The target is an eCIS core domain-containing protein from Chloroflexota, or possibly one domain of it: MEAHMSKPVQVAEETAEILSRWYGPDLPRRVVVVRGSIVGWLFGLTGQAAVTINGKVHLTPRANDLESKSGIVLLGHELFHVVQQNEMGWAPFIARYVIHWRPTHISDGKRHPMERPAYDRGEEIRASLG

The starting design is a 74-residue minibinder: SSYELIEELADDMLDVQNAAEAYDNAVADGDSSPEEVARLKAALDAAIQNVKDRAKELKKESGRDFLGFLGLDN

The predicted pose of the binder on its target:
Amino acid sequence: MEAHMSKPVQVAEETAEILSRWYGPDLPRRVVVVRGSIVGWLFGLTGQAAVTINGKVHLTPRANDLESKSGIVLLGHELFHVVQQNEMGWAPFIARYVIHWRPTHISDGKRHPMERPAYDRGEEIRASLG
Amino acid sequence: SSYELIEELADDMLDVQNAAEAYDNAVADGDSSPEEVARLKAALDAAIQNVKDRAKELKKESGRDFLGFLGLDN
Repeated sequence: MEAHMSKPVQVAEETAEILSRWYGPDLPRRVVVVRGSIVGWLFGLTGQAAVTINGKVHLTPRANDLESKSGIVLLGHELFHVVQQNEMGWAPFIARYVIHWRPTHISDGKRHPMERPAYDRGEEIRASLG
Repeated sequence: SSYELIEELADDMLDVQNAAEAYDNAVADGDSSPEEVARLKAALDAAIQNVKDRAKELKKESGRDFLGFLGLDN
């Protein structure tokens, strides 16, 4: 295992402004987002673009630039998880996630009850961007 | 119980995140001794192993393959 230099990602004001429509002015500007973390590398091996652990967003190497349309949608998806984790607590969030997880979700993650509303939010954001 | 194992797994995941951050910061800092970097690396490796062990115990007890979800069973 090799060390990776974790790097904070500044969410551009333009991206934060867009996401503020859905999440209010504070969350898109206060969220901790990193690239190059060990956590991000581990989850990148599974093909995921991002993972959110206790309110911290780890971008994997598969994540597009956060100012791109797909990057904005991705961050909007992950901010939904930040809200879920803030409201439920980390352990209850994981408990609910594990209890409902099925192997079929590897190829169809939006069927997972904790993922569906995040994917739905992502589609709302995507539609708003034209 | 399976619920207790899930709660412990959630804590283990936080331990990985915290240990990874501490290790990354020590490497980036440049002021940490090689001994401190090695200690933090060992702590990180132990935290990762705890997640793997807990996920295996959960699979054994409940049949749920959470380790495959995390991508850590490679």

Much of the target's site is hydrophobic, with Ile38, Leu42 and Phe43 in one helical region and Trp90, Ala91, Ile94 and Val98 in another. Its strand residues Ile53, Lys56 and His58 offer polar backbone and side-chain partners. The binder lays its first helix across these regions, while its third helix reaches the target's Tyr97, Val98 and Trp101.

All structures and effects on binding described here are computed predictions, with no laboratory measurement behind them. Each candidate is made from, and compared with, the working design, meaning the best so far.

## Candidate 1

Asp24→Glu with Phe66→Tyr is a predicted improvement on the starting design. Asp24, in the first helix, only grazes the target. The longer glutamate rests against target Ser6, Ser37 and Ile38 and hydrogen-bonds to the Ile38 backbone, while either ring at binder position 66 meets target Val98. Extra reach is a plausible explanation, though neither mutation is tested alone. Both are carried forward.

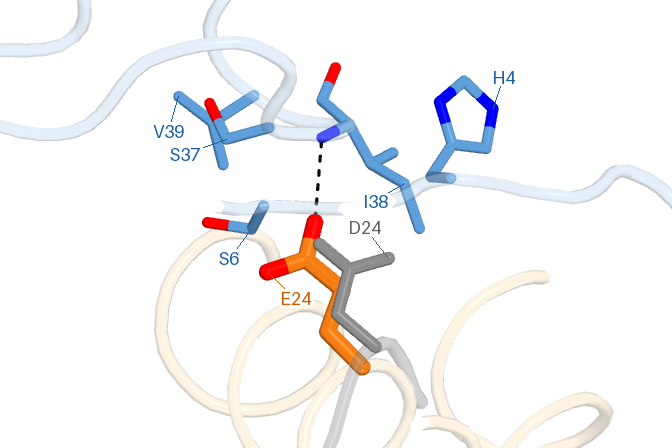
Asp24→Glu, with the old side chain gray, the new one orange, and target residues including Ser6, Ser37 and Ile38 blue. Dashes in these pictures mark polar contacts in a single prediction; a bond that most other predictions lack is treated as absent in the text.

## Candidate 2

There is reason to expect that Gln17→Met, Glu24→Asp and Ser33→Asp together make binding much weaker. Gln17, in the first helix, hydrogen-bonds to the target's His58 and Ile53 backbone. Methionine gives up those bonds and settles among target Phe43, Ile53, Trp90 and Ile94, and the binder shifts. Asp24 also loses target Ser6, while loop position 33 has no lasting contact in either form.

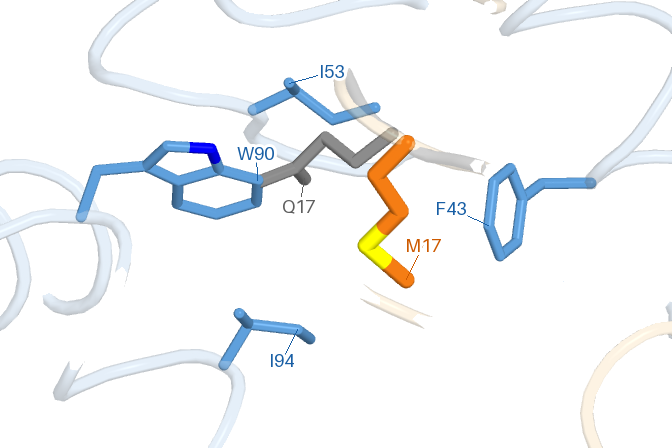
Gln17→Met near target Phe43, Ile53, Trp90 and Ile94, with the old binder overlaid on the new pose.

## Candidate 3

Predicted affinity with Phe69→Ile shows no real departure from the working design. This third-helix residue loses target Tyr97 but keeps Val98 and Trp101, and the binder's Glu7 and Leu70 pick up contacts. The aromatic ring appears dispensable, but without a gain the mutation is not kept.

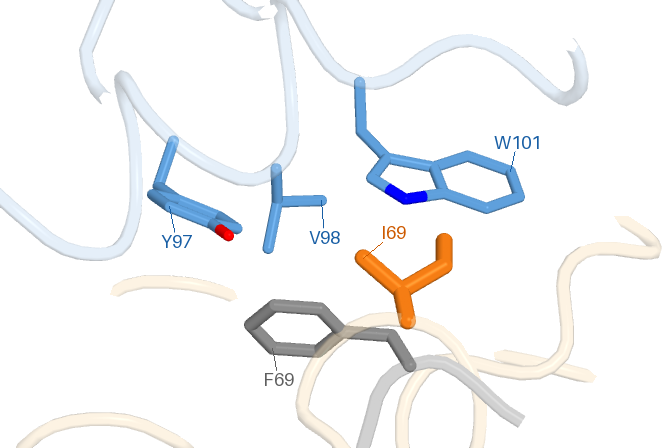
Phe69→Ile beside target Tyr97, Val98 and Trp101.

## Candidate 4

Applied together, Ala10→Asp, Val51→Leu and Leu70→Ile are predicted to be detrimental to binding. Ala10, in the first helix, nestles against target Trp90, Ala91 and Ile94. Aspartate keeps the backbone hydrogen bond to Trp90 but packs only against Ala91, perhaps because a charge suits this nonpolar spot poorly. Binder position 51 stays off the interface, and position 70 still meets target Phe43.

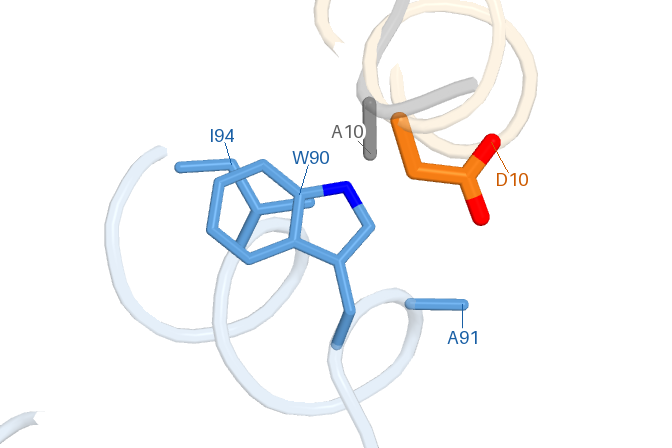
Ala10→Asp beside target Trp90, Ala91 and Ile94.

## Candidate 5

What Val16→Met, Gln17→Met and Ile48→Trp produce is far weaker predicted binding. Binder position 17 again loses its hydrogen bonds to target Ile53 and His58. Position 16 gives up a marginal contact with target Val39, and position 48, in the second helix, touches target Leu42 before and after. The missing polar bonds are the likeliest cause.

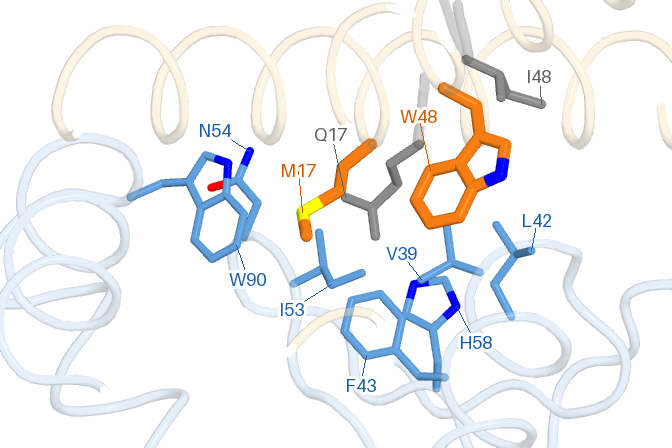
Gln17→Met and Ile48→Trp among target residues including Leu42, Ile53, His58 and Trp90.

## Candidate 6

With Tyr23→Ala and Glu24→Gln, computed binding comes out much weaker than for the working design. The first-helix Tyr23 lies against target Ile38, which alanine no longer reaches. Gln24 stays well engaged, hydrogen-bonding to the target backbone at His4, Gly36 and Ile38. That points toward the lost ring, although removing the charge at position 24 may also matter.

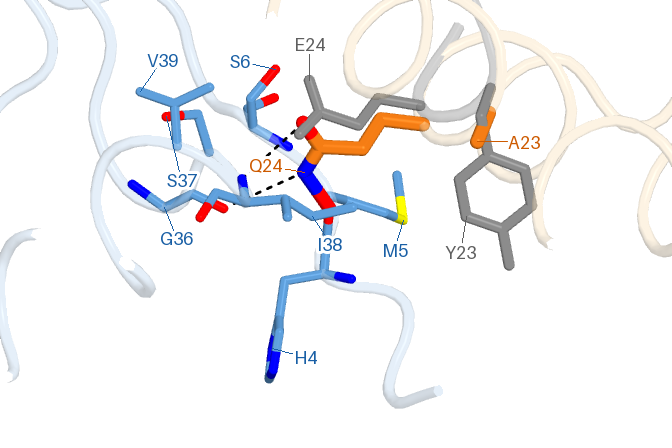
Tyr23→Ala and Glu24→Gln near target His4, Gly36, Ser37 and Ile38.

## Candidate 7

Arg64→Lys with Phe69→Arg amounts to essentially no change in predicted binding. The loop residue Arg64 hydrogen-bonds to the target backbone at Val98 and Trp101, but sits near the like-charged target Arg102. Lysine disengages, so lost bonds and relieved repulsion may cancel. Arg69 keeps contact with target Val98 and Trp101 and bonds to the Val98 backbone. Neither mutation is kept.

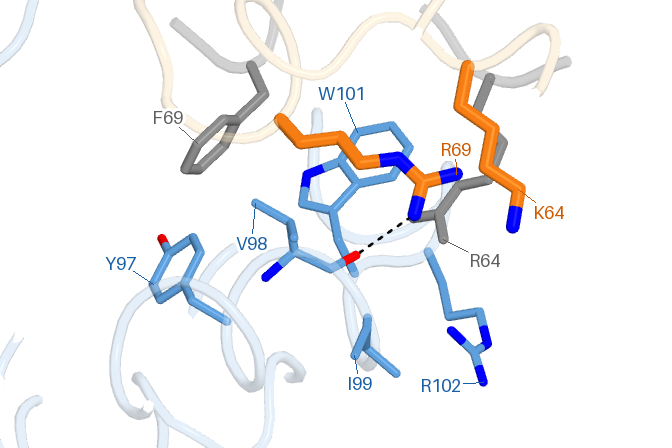
Arg64→Lys and Phe69→Arg near target Val98, Trp101 and Arg102.

## Candidate 8

Tyr3→Ser, Ala10→Arg and Tyr23→Phe are expected to make binding far weaker. The binder cannot be placed reliably, so only the old contacts guide us. Serine removes a ring that lies on target Ala95 and Ile99, and arginine puts bulk and charge where a methyl group meets target Trp90. Either seems more disruptive than removing a hydroxyl from the ring beside target Ile38.

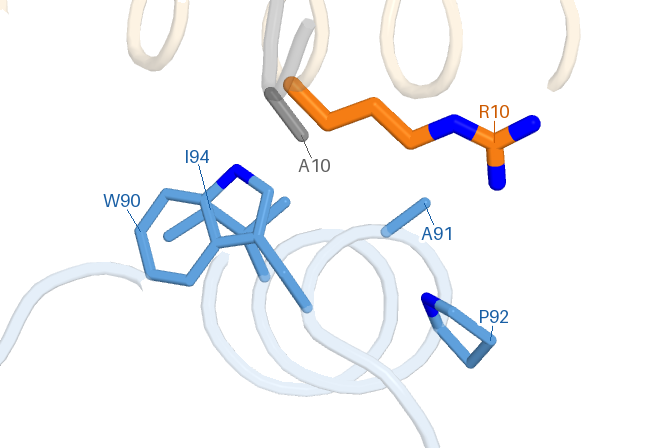
Ala10→Arg with target Trp90, Ala91, Pro92 and Ile94.

## Candidate 9

Modelled affinity declines with Glu21→Tyr, Arg64→Ala and Leu70→Gln. The first helix loses the salt bridge between Glu21 and target Lys56, and Ala64 cannot make arginine's hydrogen bonds. Gln70 keeps target Phe43 and adds bonds to target Thr46, Gln48 and Tyr97 as the binder shifts. These apparently fail to repay the losses.

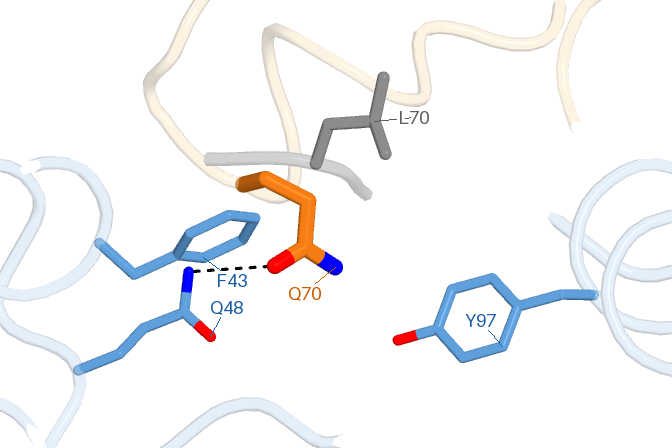
Leu70→Gln near target Phe43, Gln48 and Tyr97, with the old binder overlaid on the new pose.

## Candidate 10

In this binder, Gln17→Met with Leu72→Phe is predicted to be highly detrimental. Phe72, in the terminal loop, keeps target Leu42 and adds Phe43. Met17 touches target Val39 and Ile53 but makes no hydrogen bonds. Gln17→Met has now accompanied a large predicted loss with three different sets of partners, which strongly suggests that the amide matters.

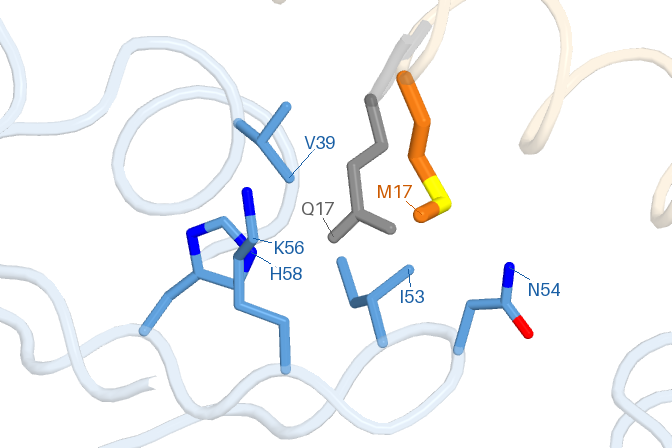
Gln17→Met near target Val39, Ile53, Lys56 and His58.

## Candidate 11

Leu14→Ile produces virtually unaltered predicted binding. Both isomers reach from the first helix to target Asn54 and Trp90, so this contact seems indifferent to where the side chain branches. The working design retains leucine.

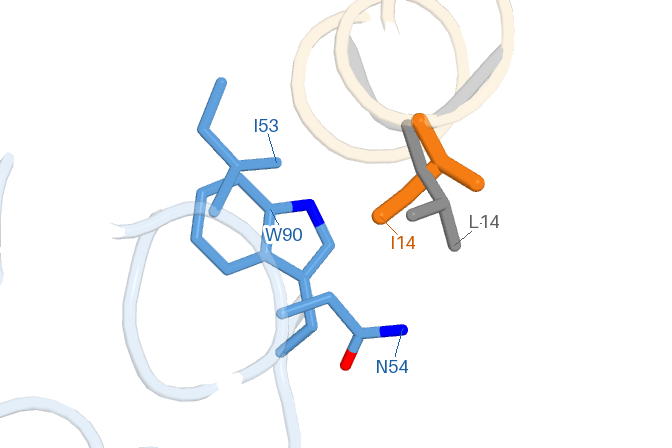
Leu14→Ile beside target Ile53, Asn54 and Trp90.

## Candidate 12

With Ala10→Leu and Asn50→Arg, modelled binding comes out far weaker, and no dependable bound arrangement emerges. Asn50, in the second helix, has no stable target contact to lose, so suspicion falls on position 10. Leucine is hydrophobic like target Trp90 and Ile94, which suggests that size can be a problem here even without charge.

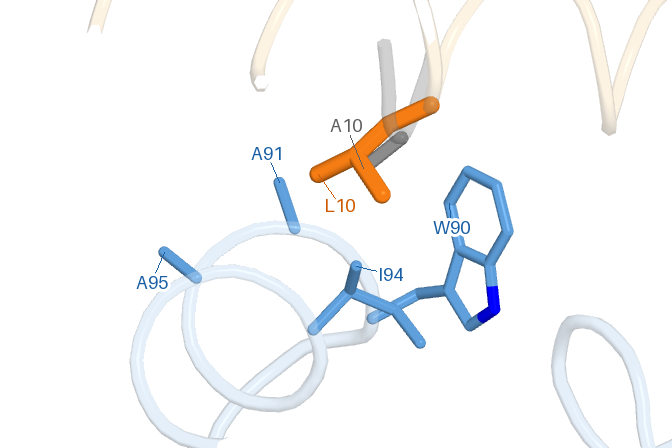
Ala10→Leu with target Trp90, Ala91, Ile94 and Ala95.

## Candidate 13

Ile6→Gly is a predicted improvement on the working design. Ile6, early in the first helix, presses against target Ile94, Ala95 and Val98, which glycine hardly brushes. Elsewhere, binder Glu7, Leu9 and Arg64 gain contacts with target Ala91, Ile94 and Pro103 respectively, while Phe69 loses target Val98.

Glycine usually destabilizes a helix, and removing hydrophobic contact usually costs something. Here the missing bulk may let neighbouring residues settle closer to the target. The mutation is tested alone, so it earns the credit, and it is carried forward.

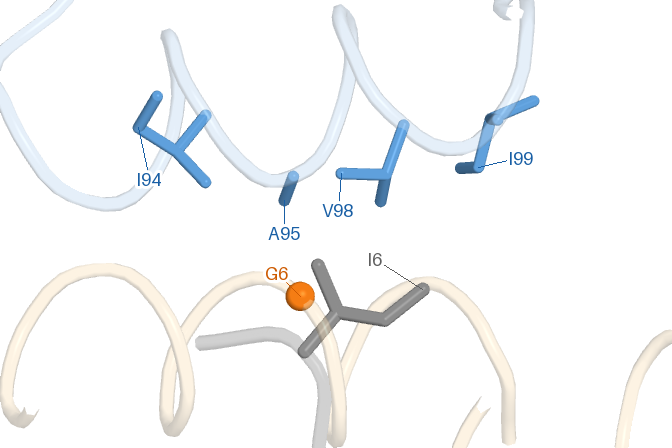
Ile6→Gly beside target Ile94, Ala95, Val98 and Ile99.

## Candidate 14

There is reason to expect much weaker binding from Ala10→Tyr, Tyr66→Trp and Gly71→Phe. All add bulk: position 10 against target Trp90, position 66 where tyrosine now hydrogen-bonds to the target's Val98 backbone, and loop position 71 near target Leu42, Leu45 and Thr46. The complex is too uncertain to assign blame, though crowding at position 10 would fit earlier candidates.

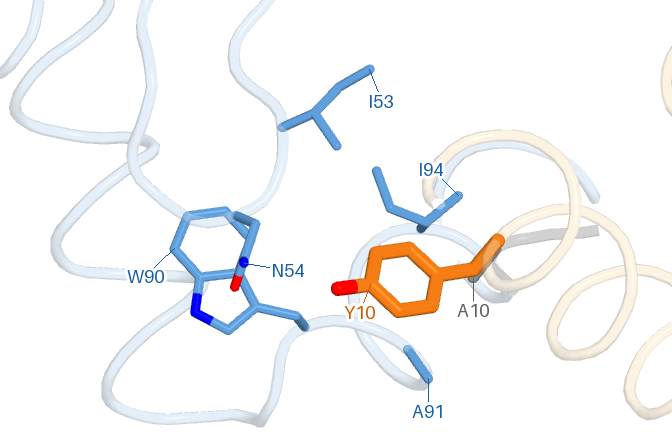
Ala10→Tyr with target Ile53, Asn54, Trp90, Ala91 and Ile94.

## Candidate 15

Predicted affinity falls steeply with Ala10→Met and Ala28→Gly, and the binder's placement is again unresolved. Glycine removes the methyl group that touches target Met5, which may contribute. Still, the recurring feature is a larger residue at position 10, where even flexible methionine seems not to fit.

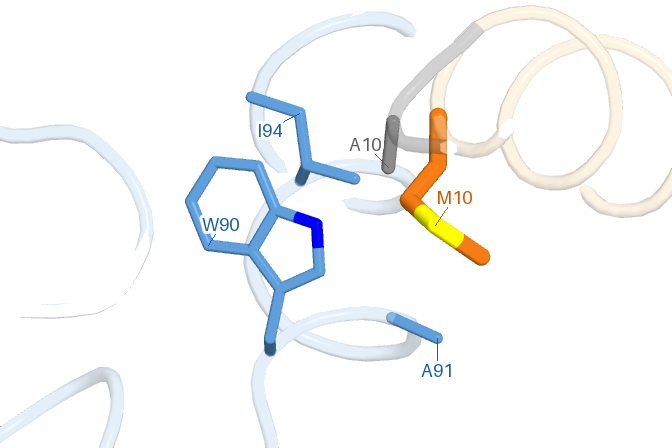
Ala10→Met with target Trp90, Ala91 and Ile94.

## Candidate 16

Applied to the working design, Glu24→Leu and Lys41→Met are predicted to harm binding severely. There is no trustworthy structure from which to read new contacts. Lys41, in the second helix, has no persistent target partner, whereas Glu24 hydrogen-bonds to the target's Ile38 backbone. A leucine side chain cannot do that, making it the likelier cause.

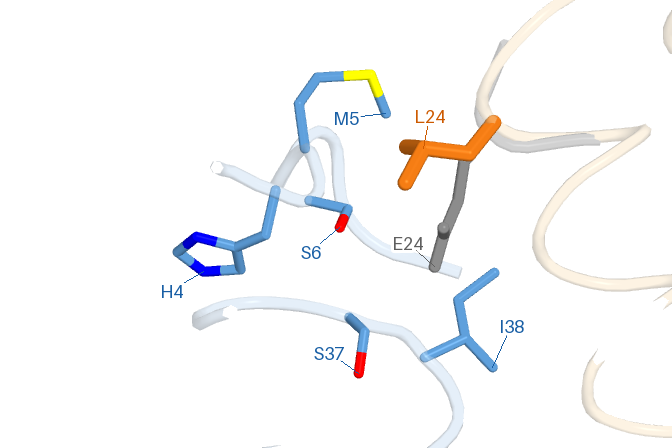
Glu24→Leu near target Ser6, Ser37 and Ile38, with the variant overlaid on the earlier design's pose.

## Candidate 17

What Ser2→Leu, Gly68→Pro and Phe69→Leu produce is tighter predicted binding. Ser2 and Gly68 only skim the target, whereas Leu2, at the start of the first helix, meets target Ile99, and Pro68, in the third, meets target Ile106. Leu69 preserves the contacts with target Tyr97 and Trp101. Added hydrophobic contact plausibly explains the gain, though the contributions cannot be separated. All three are carried forward.

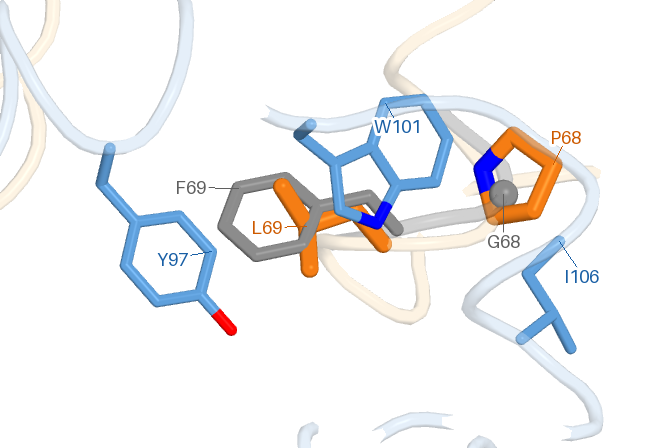
Gly68→Pro and Phe69→Leu beside target Tyr97, Trp101 and Ile106.

## What this target wants

Candidate 17 is the best design overall: SLYELGEELADDMLDVQNAAEAYENAVADGDSSPEEVARLKAALDAAIQNVKDRAKELKKESGRDYLPLLGLDN

It carries Ser2→Leu, Ile6→Gly, Asp24→Glu, Phe66→Tyr, Gly68→Pro and Phe69→Leu. Its predicted binding is far better than the starting design's, and its interface is modelled with confidence.

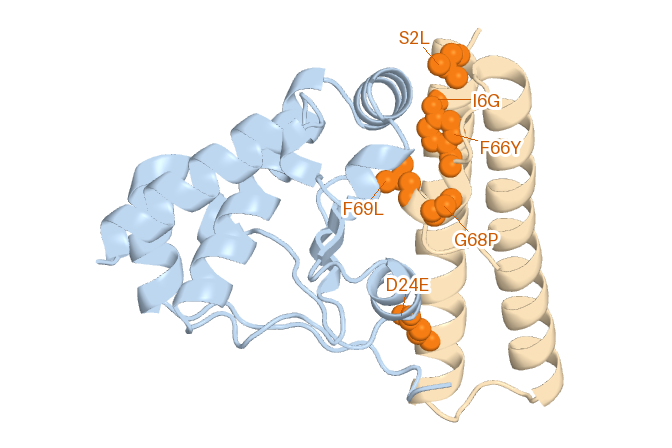
The whole final complex, with the target pale blue, the binder pale orange, and side chains that differ from the start as orange spheres.

The predictions favor small residues where the first helix faces the target helix bearing Trp90 and Ile94: glycine over isoleucine at binder position 6, and alanine at 10. Further along, they favor polar partners: Gln17 for the target's His58 and Ile53 backbone, Glu21 for its Lys56, and Glu24 for its Ile38 backbone, with the binder's Tyr23 covering that isoleucine's side chain.

Around these, the favored design supplies hydrophobic contact. Binder Leu2 and Tyr3 meet target Ile99, Met13 and Leu14 meet target Trp90, and Pro68 meets target Ile106, while Tyr66 both touches and hydrogen-bonds to target Val98. Position 14 accepts isoleucine, and position 69 tolerates varied side chains.

The predictions argue most consistently against bulk or charge at position 10 and methionine at 17. More tentatively, since these mutations come with others and do not recur, they disfavor removing the ring at 23, breaking the salt bridge at 21, or placing a nonpolar side chain at 24.